# Exploring a nanobody interface with a YCII-related protein

The starting design is a 120-residue nanobody set against a YCII-related protein from Alphaproteobacteria. All structures and binding changes here come from a computational model judging predicted interfaces, with nothing measured.

Target sequence: MHYALLIHEPEAESYPEGEASPSWHAILDAHGQYGMQMGEAGVFVGGAGLKSATTATTVRVTPSGRTVHDGPFAETREQLGGLYMIDVPDLDAAIDWAKRLPIARNGSIEIRPMLPPPPQG

Starting nanobody: QVQLQESGGGLVQPGGSLRLSCAASGSFFSIFFSGWYRQAPGKQREQVATISGGGRTNYADSVKGRFTISRDNAKNTVYLQMNSLKPEDTAVYYCNAIVELPGGWYLSSWGQGTQVTVSS

Residues are numbered sequentially along each chain, without an antibody numbering scheme.

The nanobody sits across a target helix and a neighbouring strand. Its CDR1 residues Phe32 and Phe33 cover the helix from target Gly32 to Glu40, while framework Tyr37 hydrogen-bonds to the backbone of target Gly39. In CDR3, Ile98, Tyr106 and Ser108 gather around target Phe44, and Trp105 rests on target Ala48. Tyr106 and Ser108 also form backbone hydrogen bonds with the strand.

Each design makes one substitution in the best nanobody so far, called the reference.

## Design 1: Phe33Trp

What does a larger ring do at this CDR1 position?

Result: The variant is expected to be a much weaker binder. Phe33 lies against target Met36, Gly39 and Glu40, whereas the tryptophan version cannot be placed reliably. The bigger ring may not fit there.

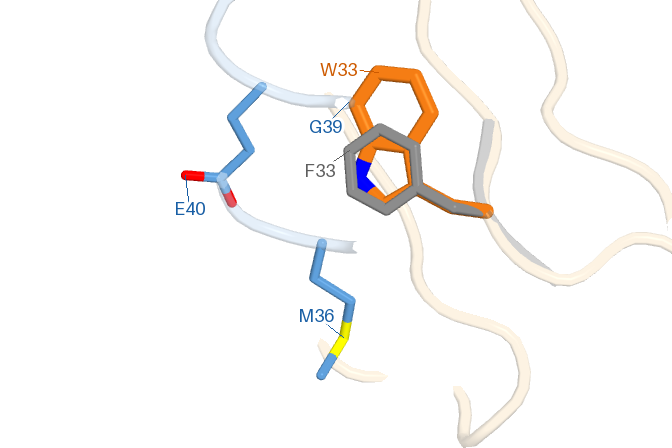
Phe33Trp beside target Met36, Gly39 and Glu40, with the old side chain gray, the new one orange and target residues blue. Dashes in these pictures mark polar contacts in a single prediction; a bond that most other predictions lack is treated as absent in the text.

## Design 2: Phe33Tyr

How does a hydroxyl on the same ring fare?

Result: This is also a far poorer predicted binder. Again no trustworthy pose emerges, suggesting that the site has little room beyond phenylalanine in this arrangement.

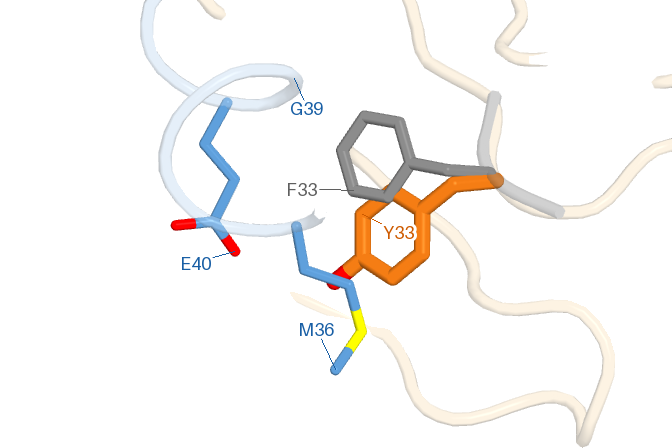
Phe33Tyr, overlaid on the earlier pose, near target Met36, Gly39 and Glu40.

## Design 3: Leu107Glu

What happens when a CDR3 leucine becomes charged?

Result: Predicted binding is essentially unchanged. Both side chains only graze target Phe44, Val45 and Gly46. Nanobody Trp105 picks up contact with target Gly46, without evident benefit.

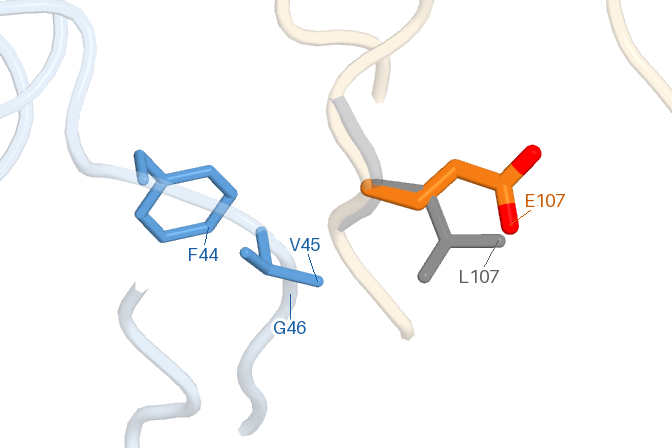
Leu107Glu beside target Phe44, Val45 and Gly46.

## Design 4: Ile98Val

What does trimming one carbon from this CDR3 residue do?

Result: The nanobody is expected to be a weaker binder. Valine still meets target Phe44, but nanobody Phe32 loses contact with target Gly35. The shorter side chain may support the surrounding packing less well.

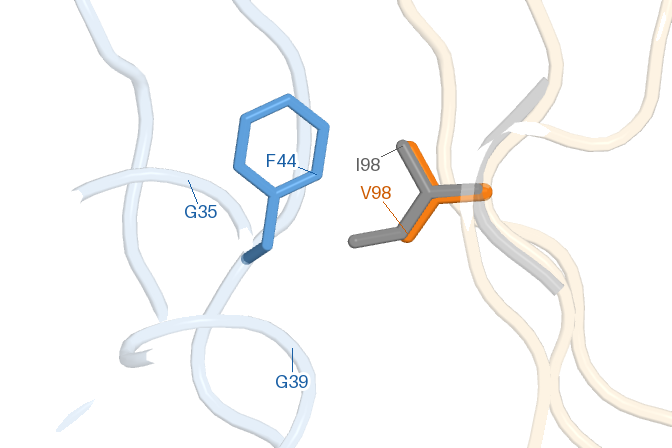
Ile98Val with target Gly35, Gly39 and Phe44.

## Design 5: Leu107Ile

Does the branching of residue 107 matter?

Result: The design is a comparable predicted binder. Isoleucine skims the same target residues as leucine. With glutamate also tolerated, this side chain seems to contribute little.

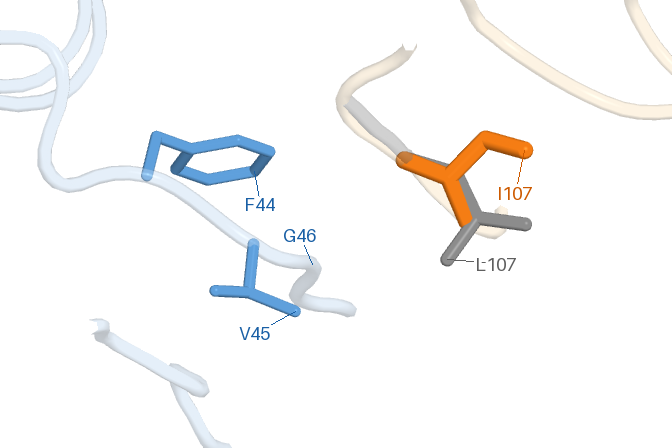
Leu107Ile near target Phe44, Val45 and Gly46.

## Design 6: Ser52Gly

What follows from removing this CDR2 side chain?

Result: Expected binding stays level. Serine and glycine each only brush target Met36, so there is probably little to lose. The starting design remains the reference.

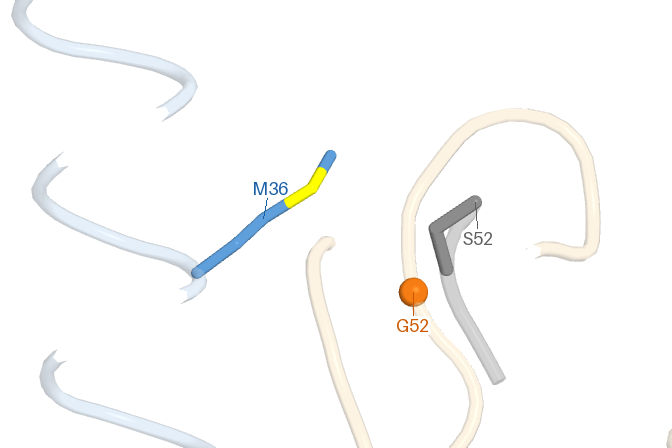
Ser52Gly next to target Met36.

## Design 7: Ser108Phe

How does an aromatic ring compare with this CDR3 serine?

Result: The change makes a better predicted binder, which becomes the reference. Ser108 sits against target Phe44 and Val45, hydrogen-bonding to the backbone of both. Phenylalanine gives up those bonds and settles against target Met36, Gly39 and Phe44. Covering this nonpolar patch plausibly outweighs the loss.

The whole pose shifts too. Nanobody Phe33 leaves target Gly39 and gains target Gly32 and Gln33. Nanobody Phe32 releases target Gly35 and Met36, while nanobody Thr50 forms a hydrogen bond to target Gln33.

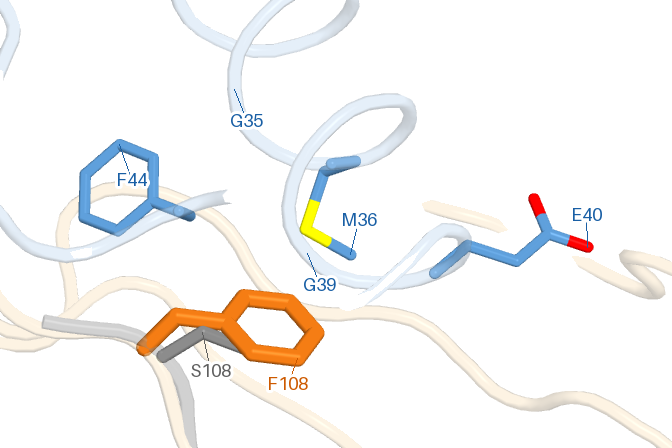
Ser108Phe, with the old binder overlaid on the new pose, among target Gly35, Met36, Gly39, Glu40 and Phe44.

## Design 8: Phe33Trp

What does tryptophan do here with Phe108 in place?

Result: Now it is expected to give a stronger binder, and it is carried forward with Phe108. Trp33 keeps phenylalanine's contacts with target Gly32, Gln33 and Met36 and extends to Asp29. The gain comes despite losing the Thr50 hydrogen bond and the packing of nanobody Arg56 and Asn96 on target Asp29 and Met36, respectively.

The shifted pose apparently gives the broad ring room to lie along the helix. A substitution's effect can depend on the rest of the design.

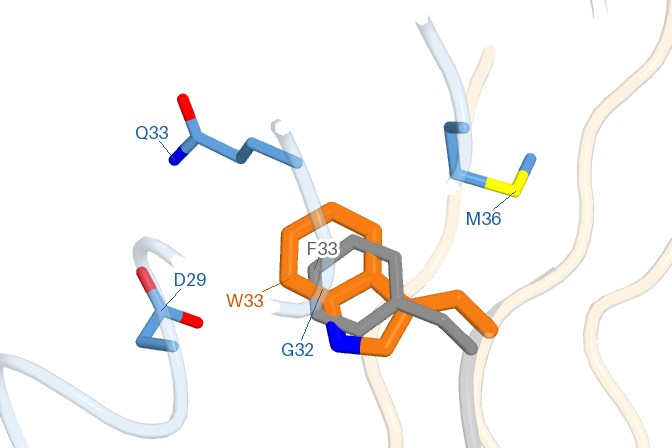
Phe33Trp against target Asp29, Gly32, Gln33 and Met36.

## Design 9: Phe108Tyr

What does adding a hydroxyl to ring 108 do?

Result: Tyrosine yields a poorer predicted binder. It retains the packing on target Met36, Gly39 and Phe44 and adds a hydrogen bond to the backbone of target Glu40. The contacts alone do not explain the decline, though taking the hydroxyl out of water may cost more than the bond repays.

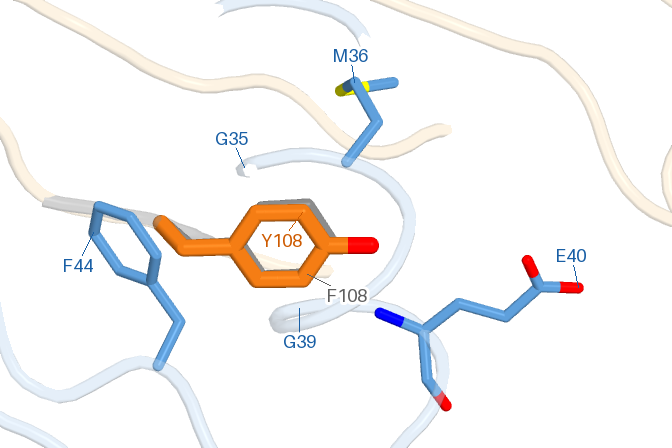
Phe108Tyr among target Gly35, Met36, Gly39, Glu40 and Phe44.

## Design 10: Trp33Thr

How does a small polar residue fare at position 33?

Result: A much weaker binder is expected. Threonine touches target Gly32 and Met36 but loses Asp29 and Gln33, and restored contact between nanobody Asn96 and target Met36 does not compensate. In this pose, broad coverage of the helix appears important.

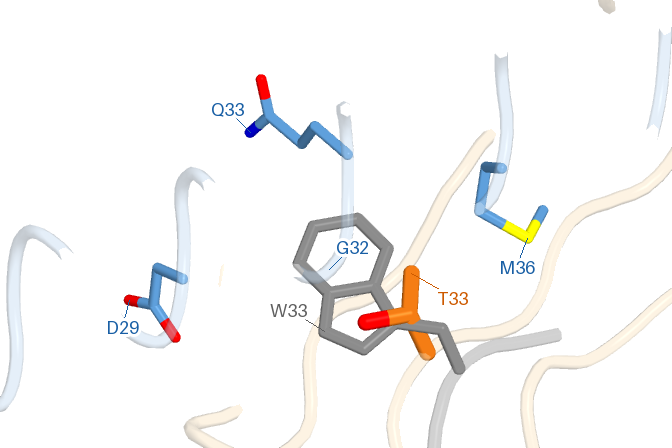
Trp33Thr with target Asp29, Gly32, Gln33 and Met36.

## Design 11: Arg56Ser

What happens without this CDR2 positive charge?

Result: Predicted binding hardly moves. Arginine forms a salt bridge with target Asp29, while serine makes no lasting contact. The bridge may be worth little because water competes for both charges.

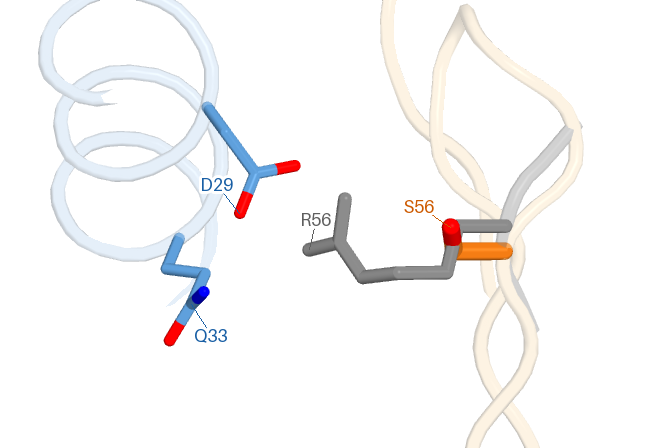
Arg56Ser near target Asp29 and Gln33.

## Design 12: Arg56Lys

How does lysine compare with arginine?

Result: The two are expected to bind about equally well. Lysine preserves the salt bridge to target Asp29, but keeping or removing that bridge makes little difference. Arg56 stays in the reference.

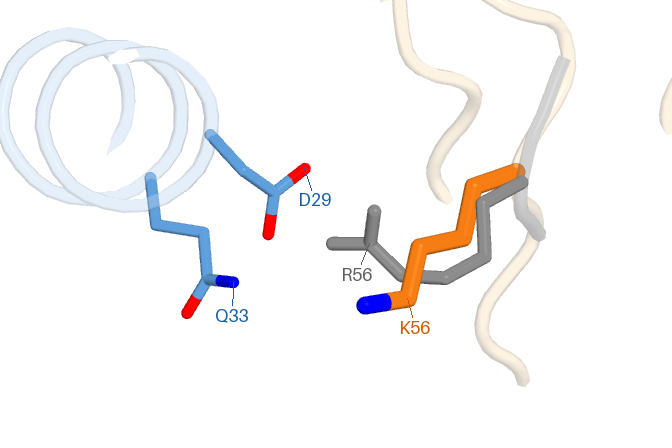
Arg56Lys near target Asp29 and Gln33.

## Design 13: Gly35Leu

What does a leucine do in place of this CDR1 glycine?

Result: It makes a far poorer predicted binder. Nanobody Gly35 scarcely reaches target Met36. Leucine presses on target Met36 and Glu40, and nanobody Tyr106 gains contact with target Ala48. These extra contacts may reflect crowding, with a greasy group pushed against a charged one.

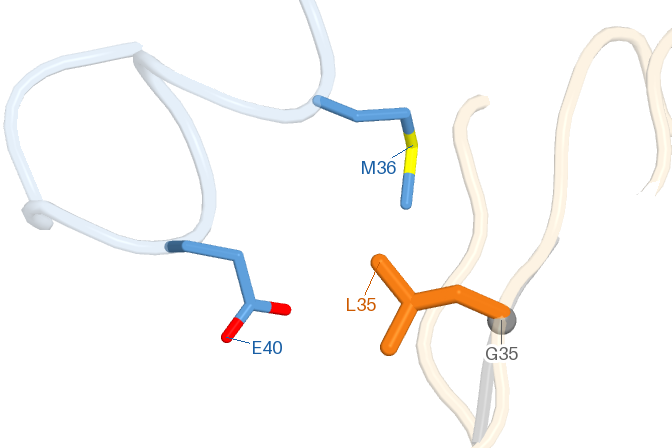
Nanobody Gly35Leu beside target Met36 and Glu40.

## Design 14: Phe32His

How does a smaller, more polar ring behave in CDR1?

Result: The histidine variant is expected to be a weaker binder. Phe32 lies on target Leu28 and Gly32, whereas histidine holds no consistent contact. That stretch of helix seems to prefer a hydrophobic partner.

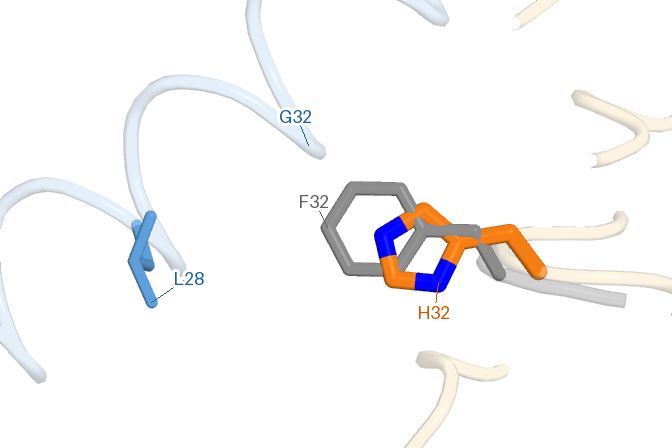
Phe32His with target Leu28 and Gly32.

## Design 15: Gly35Ser

What about serine at nanobody position 35?

Result: This is an equivalent predicted binder, so the reference stands. Where glycine only skims target Met36, serine hydrogen-bonds to target Glu40. Nanobody Asn96 also bonds to that glutamate and Phe108 packs against it, but Phe32 loses target Leu28. A small side chain seems to fit, with gains and losses perhaps cancelling.

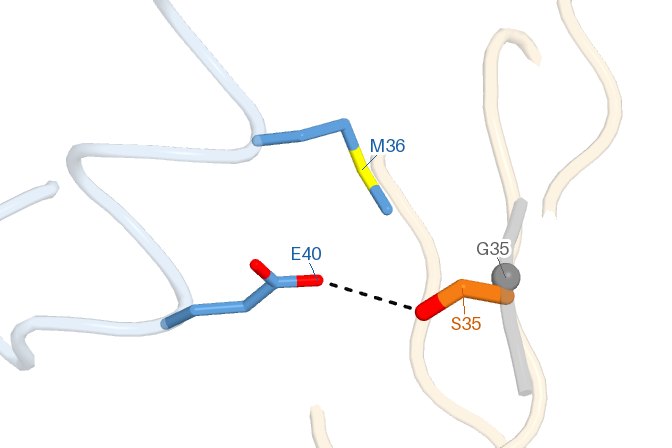
Nanobody Gly35Ser beside target Met36 and Glu40.

## Design 16: Gly35Ile

What does isoleucine do at the same position?

Result: The design is expected to be a much weaker binder. Glycine's light touch on target Met36 gives way to a complex with no dependable pose. Together with leucine and serine, this suggests that only small residues fit here.

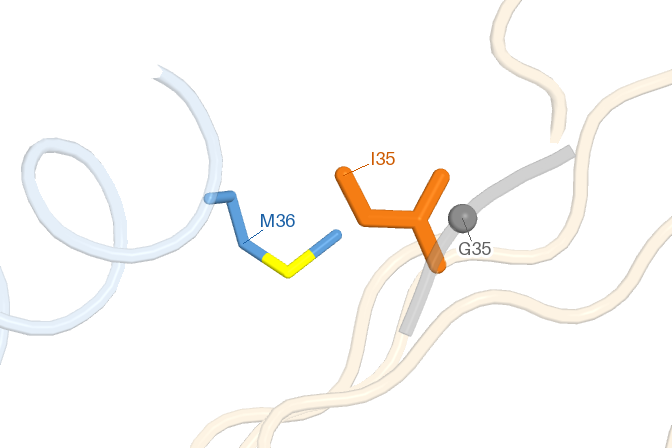
Nanobody Gly35Ile near target Met36.

## The final design

The best overall is design 8, combining Ser108Phe and Phe33Trp. It is a far better predicted binder than the start, although confidence in its modelled interface is only moderate.

Final nanobody: QVQLQESGGGLVQPGGSLRLSCAASGSFFSIFWSGWYRQAPGKQREQVATISGGGRTNYADSVKGRFTISRDNAKNTVYLQMNSLKPEDTAVYYCNAIVELPGGWYLFSWGQGTQVTVSS

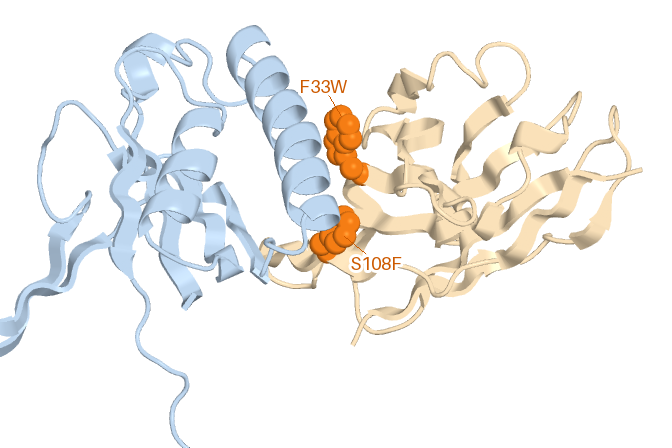
The final complex, with the target pale blue, the nanobody pale orange and the side chains that differ from the start as orange spheres.

## What this target wants

The predictions favor aromatic side chains spread along the target helix, whose glycines leave flat places for rings to rest. Nanobody Phe32 covers target Leu28 and Gly32, Trp33 spans Asp29 to Met36, and Phe108 meets Met36, Gly39 and Phe44. Tryptophan at 33 is favored only with Phe108 present. Isoleucine is preferred to valine at 98, though that comparison comes from the starting pose.

Several untested nanobody residues complete the modelled interface. Trp105 lies on target Gly46, Gly47, Ala48, Leu83 and Met85, and Tyr106 makes a backbone hydrogen bond with Gly47. Framework Tyr37 and Trp110 sit against target Glu40.

Nanobody positions 52, 56 and 107 tolerate the substitutions tried. The predictions argue against bulk at 35, histidine at 32, threonine at 33 and tyrosine at 108. Across these designs, well-fitted rings appear to count for more than an extra hydrogen bond or salt bridge.